# A nanobody against ribosomal RNA large subunit methyltransferase H

The target was ribosomal RNA large subunit methyltransferase H from Cyanobacteriota, an RNA-modifying enzyme.

Target sequence: MQGVKARIIAVGKIKKKWIAAGVNEYLKRLPRMEIQEIKDTGKEKEAEKILAMLKQYDNLIVLSEDGEMFDSIELSQLLNQEMAQDVVFAIGGQDGVSETLKQSARRVLSLSRLTFPHELARLILVEQIYRAQTIINHQSYHR

Starting nanobody: QVQLVESGGGLVQPGRSLRLSCAASGYGFKLAFAAWYRQAPGKQRELVASINFLGGTDYADSVKGRFTISRDNGKNTVYLQMNSLKPEDTAVYYCNVGPGKYWGQGTQVTVSS

This is the structural model for those sequences.
């Protein structure tokens, strides 16, 4: 197991350079990680696009403020499953995600009770995926 | 709100088959993601099989080739066909349907000579 394999499908581009730099720094440590961006077209059209991008064996995880809370250990367990399915995270735009997208997901998770701008939420997710990788590999990053 | 009704467990001899069913009901609920878990005495609950929104299936290594998960969207029901059962398959089997928070009460499967 060389590293966590996952995809992020995110609505919108990262406009803030410091956030883009942060995301890229963590991606250097996540060689099996992909981020795919889609246009901000409203949450119903975004849901249709995201669902159309799923491959036959993808395991969809939707991030939403009303999702279940989780901690870093729980995320590592989700990503450390021995089944063959690829994990795909979906992050909505400024207006969030549709109920249609949530109903198709394996899990709907919340990063925090706090509200974050969607660009910052993307950075936080990438950092948490890296943290999960260090937990899986027994590295000392997570305390 | 969603209600789950599991059935199909029992006592069988090694090499035999069982079929588990998990029927989901609730106003407006449509089954998409589903999974079967099992928990043997003294062990942690483990994921056995899953079926995603697109019908893609996945299996634990210990059951590949012997177990088949399937879904009937018209009946809002997920199935686990368990062939060539072994004593190590003995466990309580739980149905889980997405998005991740609906669990059945479990059905006992015992494989013993």
């Amino acid at each position: 197991m060389q590293g966590v394999k996952a995809r992020i499908i995110a609505v919108g581009k990262i406009k803030k350079k410091w956030i883009a730099a942060g995301v890229n720094e963590y991606l250097k440590r996540l060689p099996r990680m992909e981020i795919q961006e889609i246009k901000d077209t409203g949450k119903e059209k975004e849901a249709e696009k995201i669902l159309a991008m799923l491959k036959q064996y993808d395991n969809l995880i939707v991030l939403s403020e009303d999702g279940e809370m989780f901690d870093s250990i729980e995320l590592s367990q989700l990503l450390n499953q021995e089944m063959a399915q690829d994990v795909v995270f979906a992050i909505g735009g400024q207006d969030g995600v549709s109920e249609t997208l949530k109903q198709s997901a394996r899990r709907v998770l919340s990063l925090s009770r706090l509200t974050f701008p969607h660009e910052l939420a993307r950075l936080i997710l990438v950092e948490q995926i890296y943290r999960a990788q260090t937990i899986i590999n027994h590295q000392s990053y997570h305390r | 709100q969603v209600q789950l009704v599991e059935s199909g467990g029992g006592l069988v001899q090694p090499g035999r088959s069982l079929r588990l069913s998990c029927a989901a009901s609730g106003y407006g609920f449509k089954l998409a993601f589903a999974a079967w878990y099992r928990q043997a005495p003294g062990k942690q609950r483990e994921l056995v099989a899953s079926i995603n929104f697109l019908g893609g299936t996945d299996y634990a290594d210990s059951v590949k080739g012997r177990f088949t998960i399937s879904r009937d969207n018209g009946k809002n029901t997920v199935y686990l066909q368990m062939n060539s059962l072994k004593p190590e398959d003995t466990a309580v089997y739980y149905c889980n349907v997405g998005p991740g928070k609906y669990w059945g009460q479990g059905t006992q499967v015992t494989v013993s000579s």

The site comprised a helix spanning target E99 to Q103 and S104, the loop residues A105 and R106, and a strand carrying R107 and V108. Target L51 and the loop from L54 to D58 also contributed. Numbering is sequential along each chain, not by an antibody scheme.

All structures and binding effects here were computed, and experiments might show otherwise. Every mutation was in the nanobody, and each variant was compared with the baseline, the best design up to that point.

## P99G

P99, in CDR3, rested against target V108. Replacing it with glycine was predicted to improve binding, and this variant became the baseline. G99 formed backbone hydrogen bonds with target A105 and V108. Glycine is flexible and has the amide hydrogen that proline lacks, which probably helped the main chains pair.

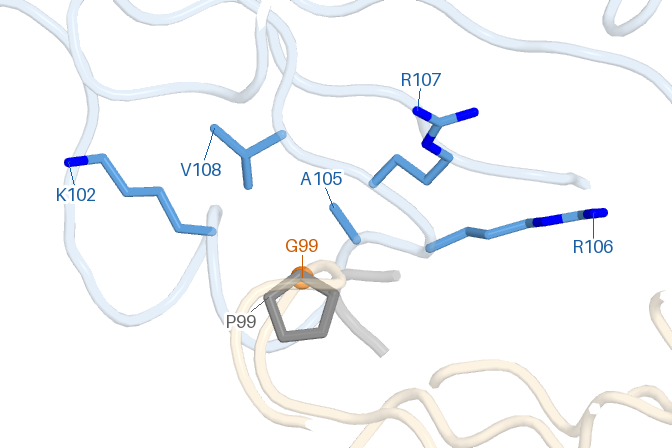
P99G near target A105 and V108, with the old side chain gray, the new residue orange and target residues blue. Dashes in these pictures mark polar contacts in a single prediction; a bond that most other predictions lack is treated as absent in the text.

## F33R + G99P

F33, in CDR1, lay against target A105 and R106, while G99 made its new backbone bonds. The predicted loss was large, and no reliable pose emerged. Proline undid the previous mutation, and arginine may have been repelled by target R106.

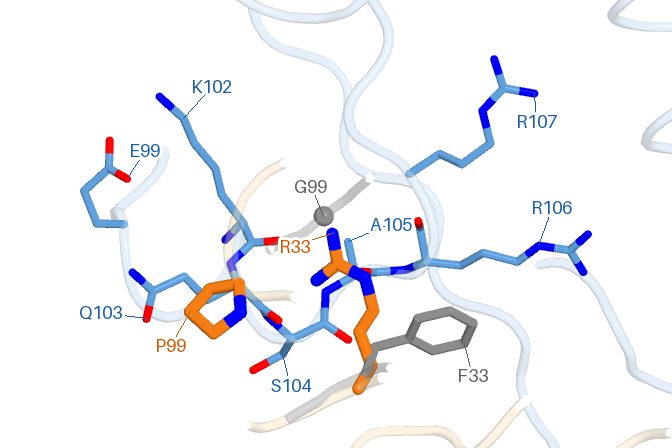
F33R + G99P overlaid on the earlier pose, near target A105, R106 and R107.

## F33E

The same ring beside target A105 and R106 became glutamate. Predicted affinity fell sharply, leaving the binding mode uncertain. A charge complementary to the arginine apparently could not replace the aromatic surface.

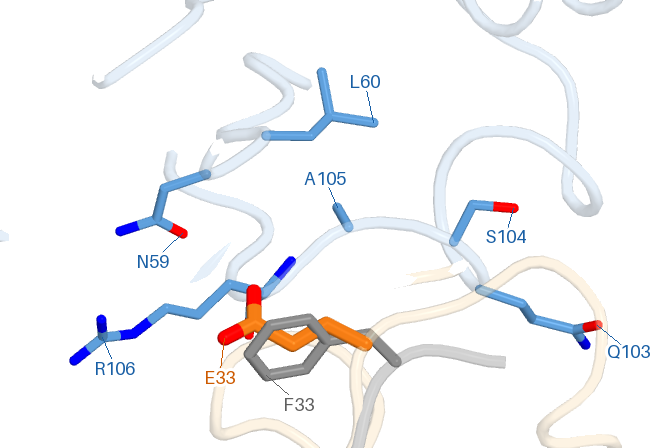
F33E overlaid on the earlier pose, near target A105 and R106.

## G28H + G56K

G28, in CDR1, had no stable contact, and G56, in CDR2, grazed target Q56, Y57 and Q85. The pair came out behind in the prediction. H28 found no partner. K56 leaned on target Q56 and Y57, but binder N52 lost its hydrogen bond to the backbone of target D58. Lysine may have disturbed CDR2, though neither mutation was tested alone.

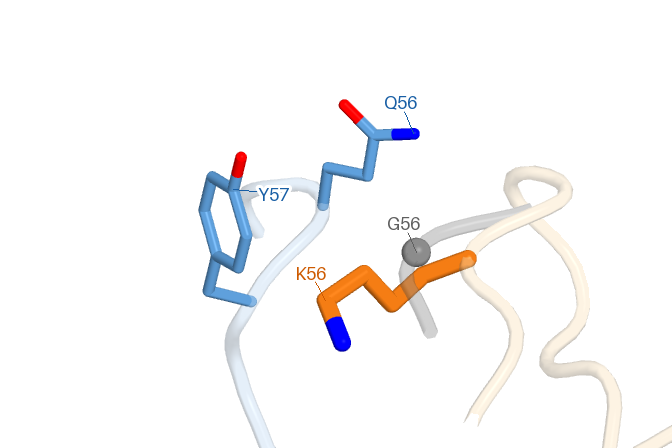
G56K beside target Q56 and Y57.

## F33Y

This mutation added a hydroxyl to the ring facing target A105 and R106. Predicted binding was essentially unchanged, so the baseline kept phenylalanine. Y33 preserved the packing and made a backbone hydrogen bond with target Q103, suggesting that either ring fitted here.

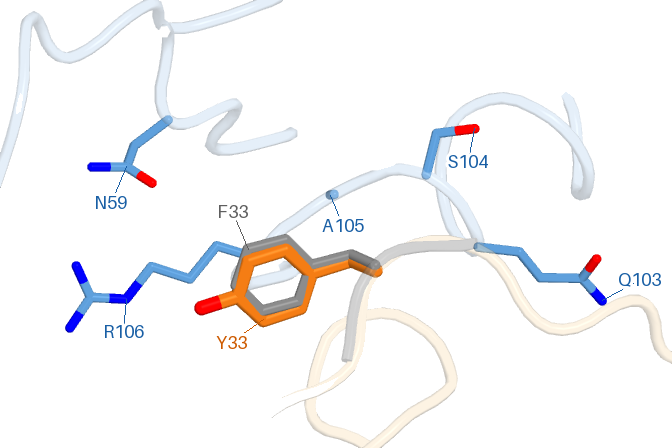
F33Y near target Q103, A105 and R106.

## Y59K

Y59, in CDR2, only brushed target M83. Lysine made little difference to the prediction and was not retained. Its contact was equally marginal, as might be expected at the rim of an interface.

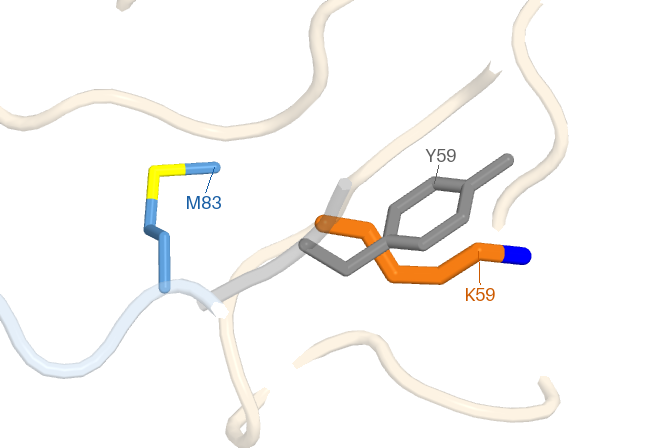
Y59K near target M83.

## G28L + F33L

Leucines replaced the unengaged G28 and the ring against target A105 and R106. This variant was predicted to bind more weakly. L28 made no steady contact, while L33 kept the packing and bonded through its backbone to target Q103. Binder L54 gained a hydrogen bond to target Q56, but the bonds from binder N52 to target D58 and binder G99 to target V108 disappeared. Either leucine could have been responsible.

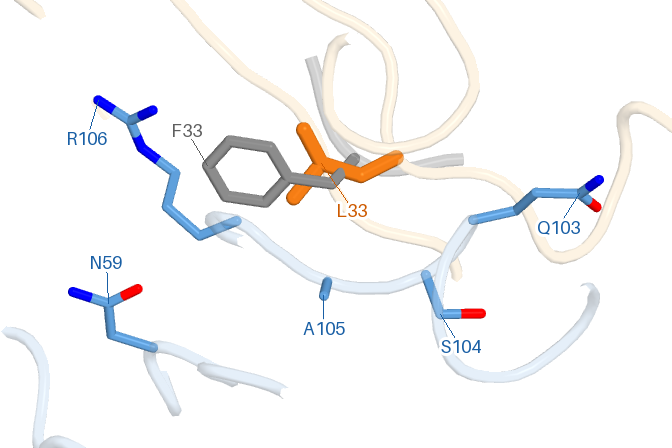
F33L near target Q103, A105 and R106.

## G99A

G99, paired with the backbone of target A105 and V108, received a methyl group. The result was a predicted loss. A99 packed against target A105 and R107 but made neither hydrogen bond. Even this small side chain seemed to hinder the close approach of the main chains.

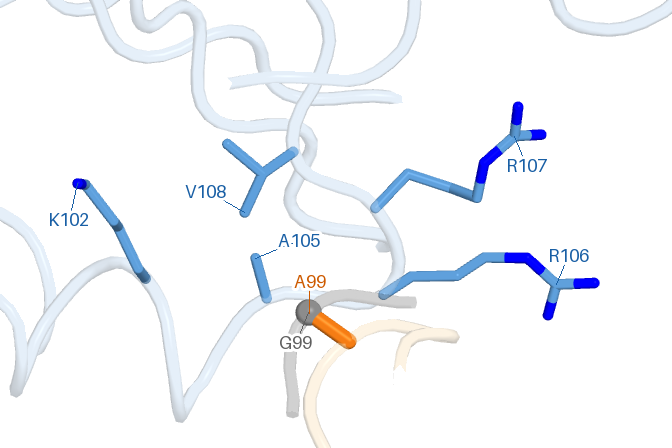
G99A near target A105, R107 and V108.

## G56M + G98E

G56 skimmed target Q56, Y57 and Q85, and G98, in CDR3, skimmed target K102 and Q103. Together the mutations were predicted to impair binding severely, and no convincing pose was found. Either glycine may have occupied a space too tight for a long side chain.

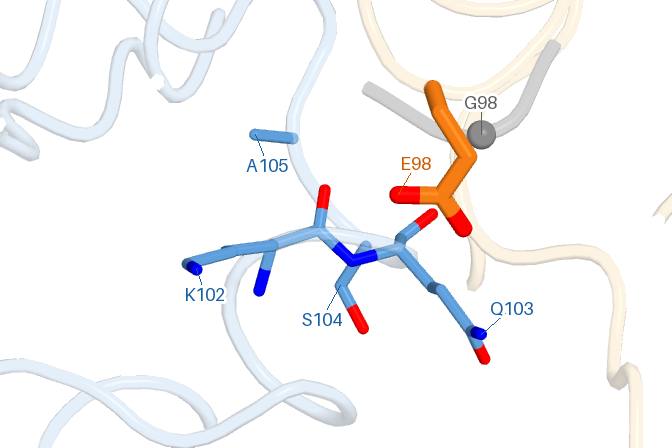
G98E overlaid on the earlier pose, near target K102 and Q103.

## G28N

G28, still without a steady partner, became asparagine. Predicted affinity rose, making this the new baseline. N28 itself only grazed target Q103. Elsewhere, binder F33 added packing on target S104, binder L54 hydrogen-bonded to target Q56, and binder D58 formed a salt bridge with target R106. The bonds from binder N52 to target D58 and binder G99 to target V108 were lost. The benefit was probably indirect, through the way the nanobody settled on the site.

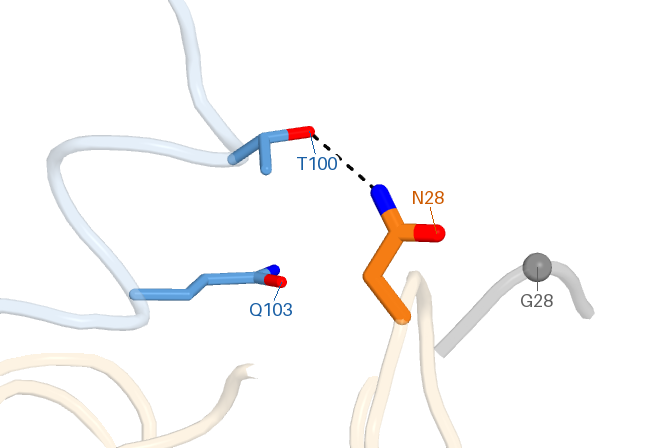
G28N near target T100 and Q103, with the old binder overlaid on the new pose.

## G56R

G56 lay in light contact with target Q56 and Y57. Arginine was predicted to impair binding. R56 packed on both residues and hydrogen-bonded to the backbone of target Y57. Binder G99 bonded to target A105, and binder K101 gained salt bridges to target D66 and E99. However, binder L54 lost its packing against target L54. That hydrophobic contact may have been worth more than the added polar ones, which must compete with water.

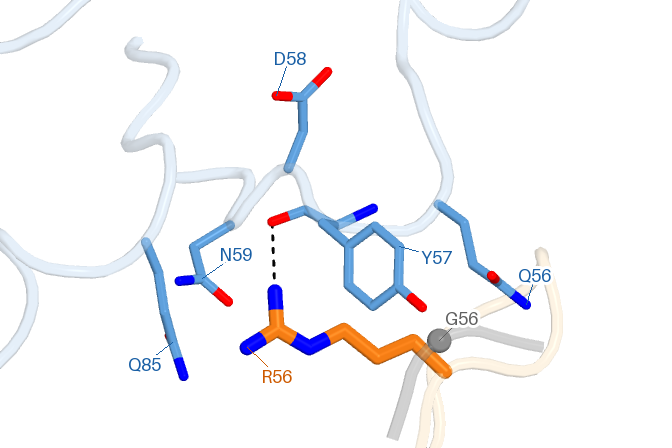
G56R beside target Q56 and Y57.

## F33Y

By now F33 covered target S104, A105 and R106 and shared a backbone bond with target Q103. On this baseline, tyrosine came out behind in the prediction. It kept those contacts and added a hydrogen bond to target R106, while binder L54 lost its bond to target Q56. The hydroxyl thus helped in neither setting, and its cost seemed to depend on the surrounding fit.

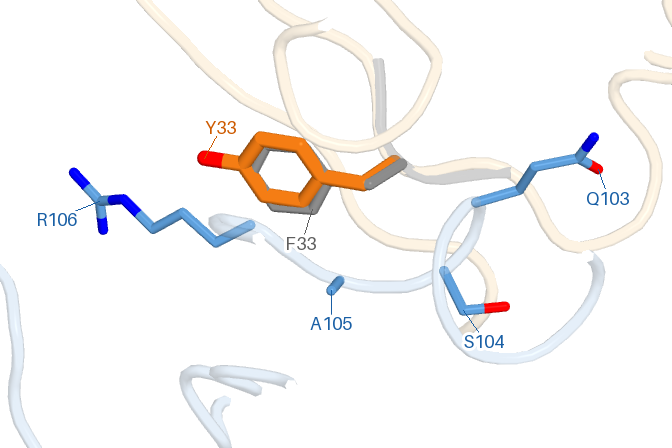
F33Y near target Q103, S104, A105 and R106.

## F33L + G99M

F33 lay along target Q103 to R106, and G99 loosely bordered the stretch from target K102 to V108. Changing both brought a large predicted loss. The nanobody adopted a different pose, with L33 on target K55 and Q56 and M99 on target L54, Q56 and D58. Removing the ring while filling the glycine's space probably spoiled the original fit.

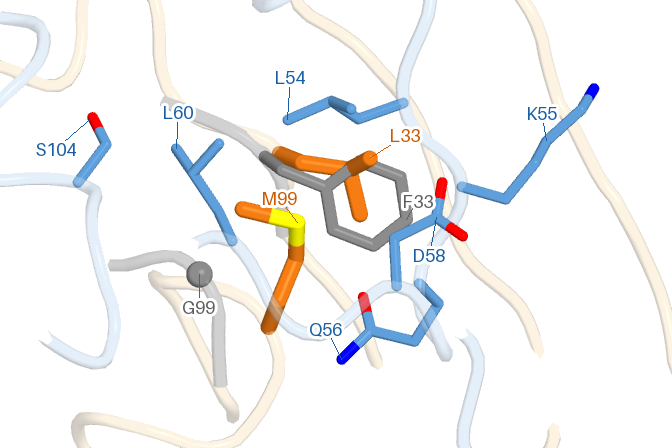
F33L + G99M near target L54, K55, Q56 and D58, with the old binder overlaid on the new pose.

## N28I

N28 made only glancing contact with target Q103. With isoleucine, predicted affinity fell. The glancing contact persisted, but binder D58 lost its salt bridge to target R106. A hydrophobic group may have suited this position poorly, although the local contacts did not explain the distant change.

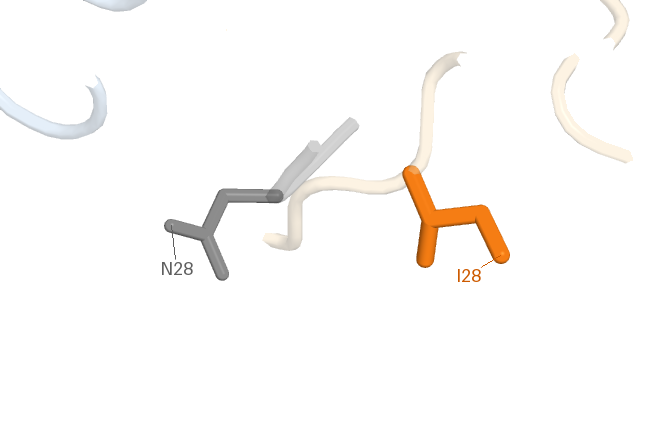
N28I with the old binder overlaid on the new pose and no target residue close enough to draw.

## N28T + A34L

N28 brushed target Q103, and A34, also in CDR1, had no stable target contact. The double variant was predicted to bind more tightly and became the baseline. Neither new side chain engaged the target further, but binder G99 regained its backbone bond with target A105, and binder Y102 packed on target Q103. The mutations may have repositioned CDR3, though their contributions could not be separated.

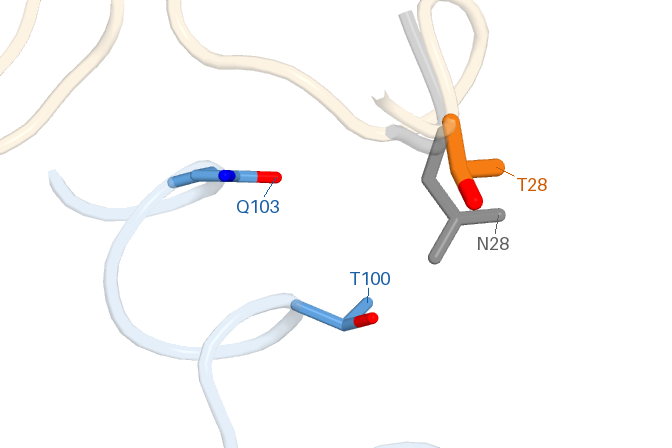
N28T near target T100 and Q103.

## Y102K

Y102, in CDR3, rested on target Q103. Lysine left the prediction about level and was not carried forward. K102 had no steady contact, and binder G99 lost its bond to target A105. Neither interaction appeared essential in this setting.

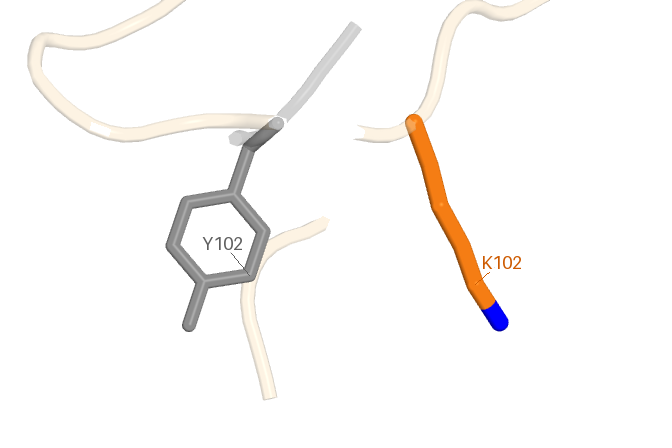
Y102K with the old binder overlaid on the new pose and no target residue close enough to draw.

## Y27T + F33E

Y27, in CDR1, packed against target Q103, and F33 spanned target Q103 to R106. Predicted affinity dropped steeply. T27 scarcely reached target Q103, while E33 kept the old contacts and added a salt bridge to target R106. Binder L31 gained packing on target T100, and binder K101 a salt bridge to target D66. As with F33E alone, charge apparently failed to compensate for lost aromatic surface, though Y27T may also have contributed.

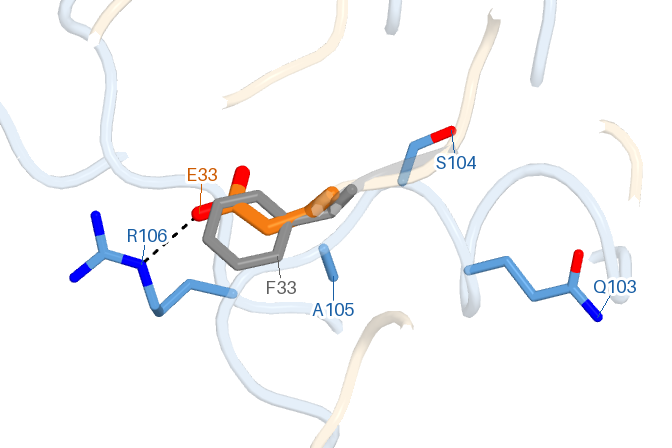
F33E near target Q103, S104, A105 and R106.

## F33Y + G99P

F33 held its place along target Q103 to R106, and G99 bonded to the backbone of target A105. The variant was predicted to bind more weakly. Y33 again added a hydrogen bond to target R106. P99 packed on target K102, Q103 and R107 without the backbone bond, and binder Y102 lost its packing on target Q103. The loss was consistent with the earlier preferences for phenylalanine and glycine.

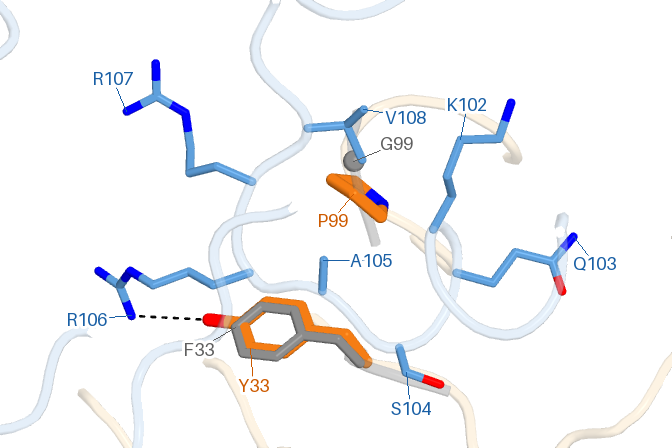
F33Y + G99P near target K102, Q103, R106 and R107.

## The final design and what the target favored

The best design carried G28T + A34L + P99G. It came out far ahead of the starting nanobody in the prediction, with a confidently modelled interface.

Final sequence: QVQLVESGGGLVQPGRSLRLSCAASGYTFKLAFLAWYRQAPGKQRELVASINFLGGTDYADSVKGRFTISRDNGKNTVYLQMNSLKPEDTAVYYCNVGGGKYWGQGTQVTVSS

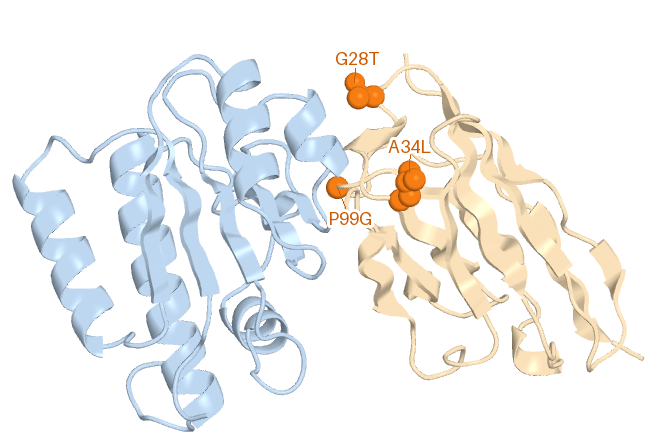
The final complex, with the target pale blue, the binder pale orange and side chains that differ from the start as orange spheres.

The predictions favored a close fit along target Q103 to R106. Binder position 33 did best with phenylalanine lying across this stretch, and position 99 with glycine, whose backbone could pair with target A105. Binder Y27, V97 and Y102 surrounded target Q103, although Y102 was replaceable by lysine. Binder position 28 favored a small polar residue, asparagine or, together with A34L, threonine.

CDR2 supplied a hydrophobic patch, with binder F53 and L54 against target L51 and L54, while binder N52 and L54 hydrogen-bonded to target Q56. Salt bridges joined binder D58 to target R106 and binder K101 to target E99. These binder residues were never mutated, so their importance was inferred from the model alone.

The predictions argued against charge at binder position 33, anything larger than glycine at 99, long side chains at 56 and bulky hydrophobic ones at 28. Extra hydrogen bonds and salt bridges repeatedly accompanied predicted losses, so preserving packing and backbone fit appeared to matter more than adding contacts.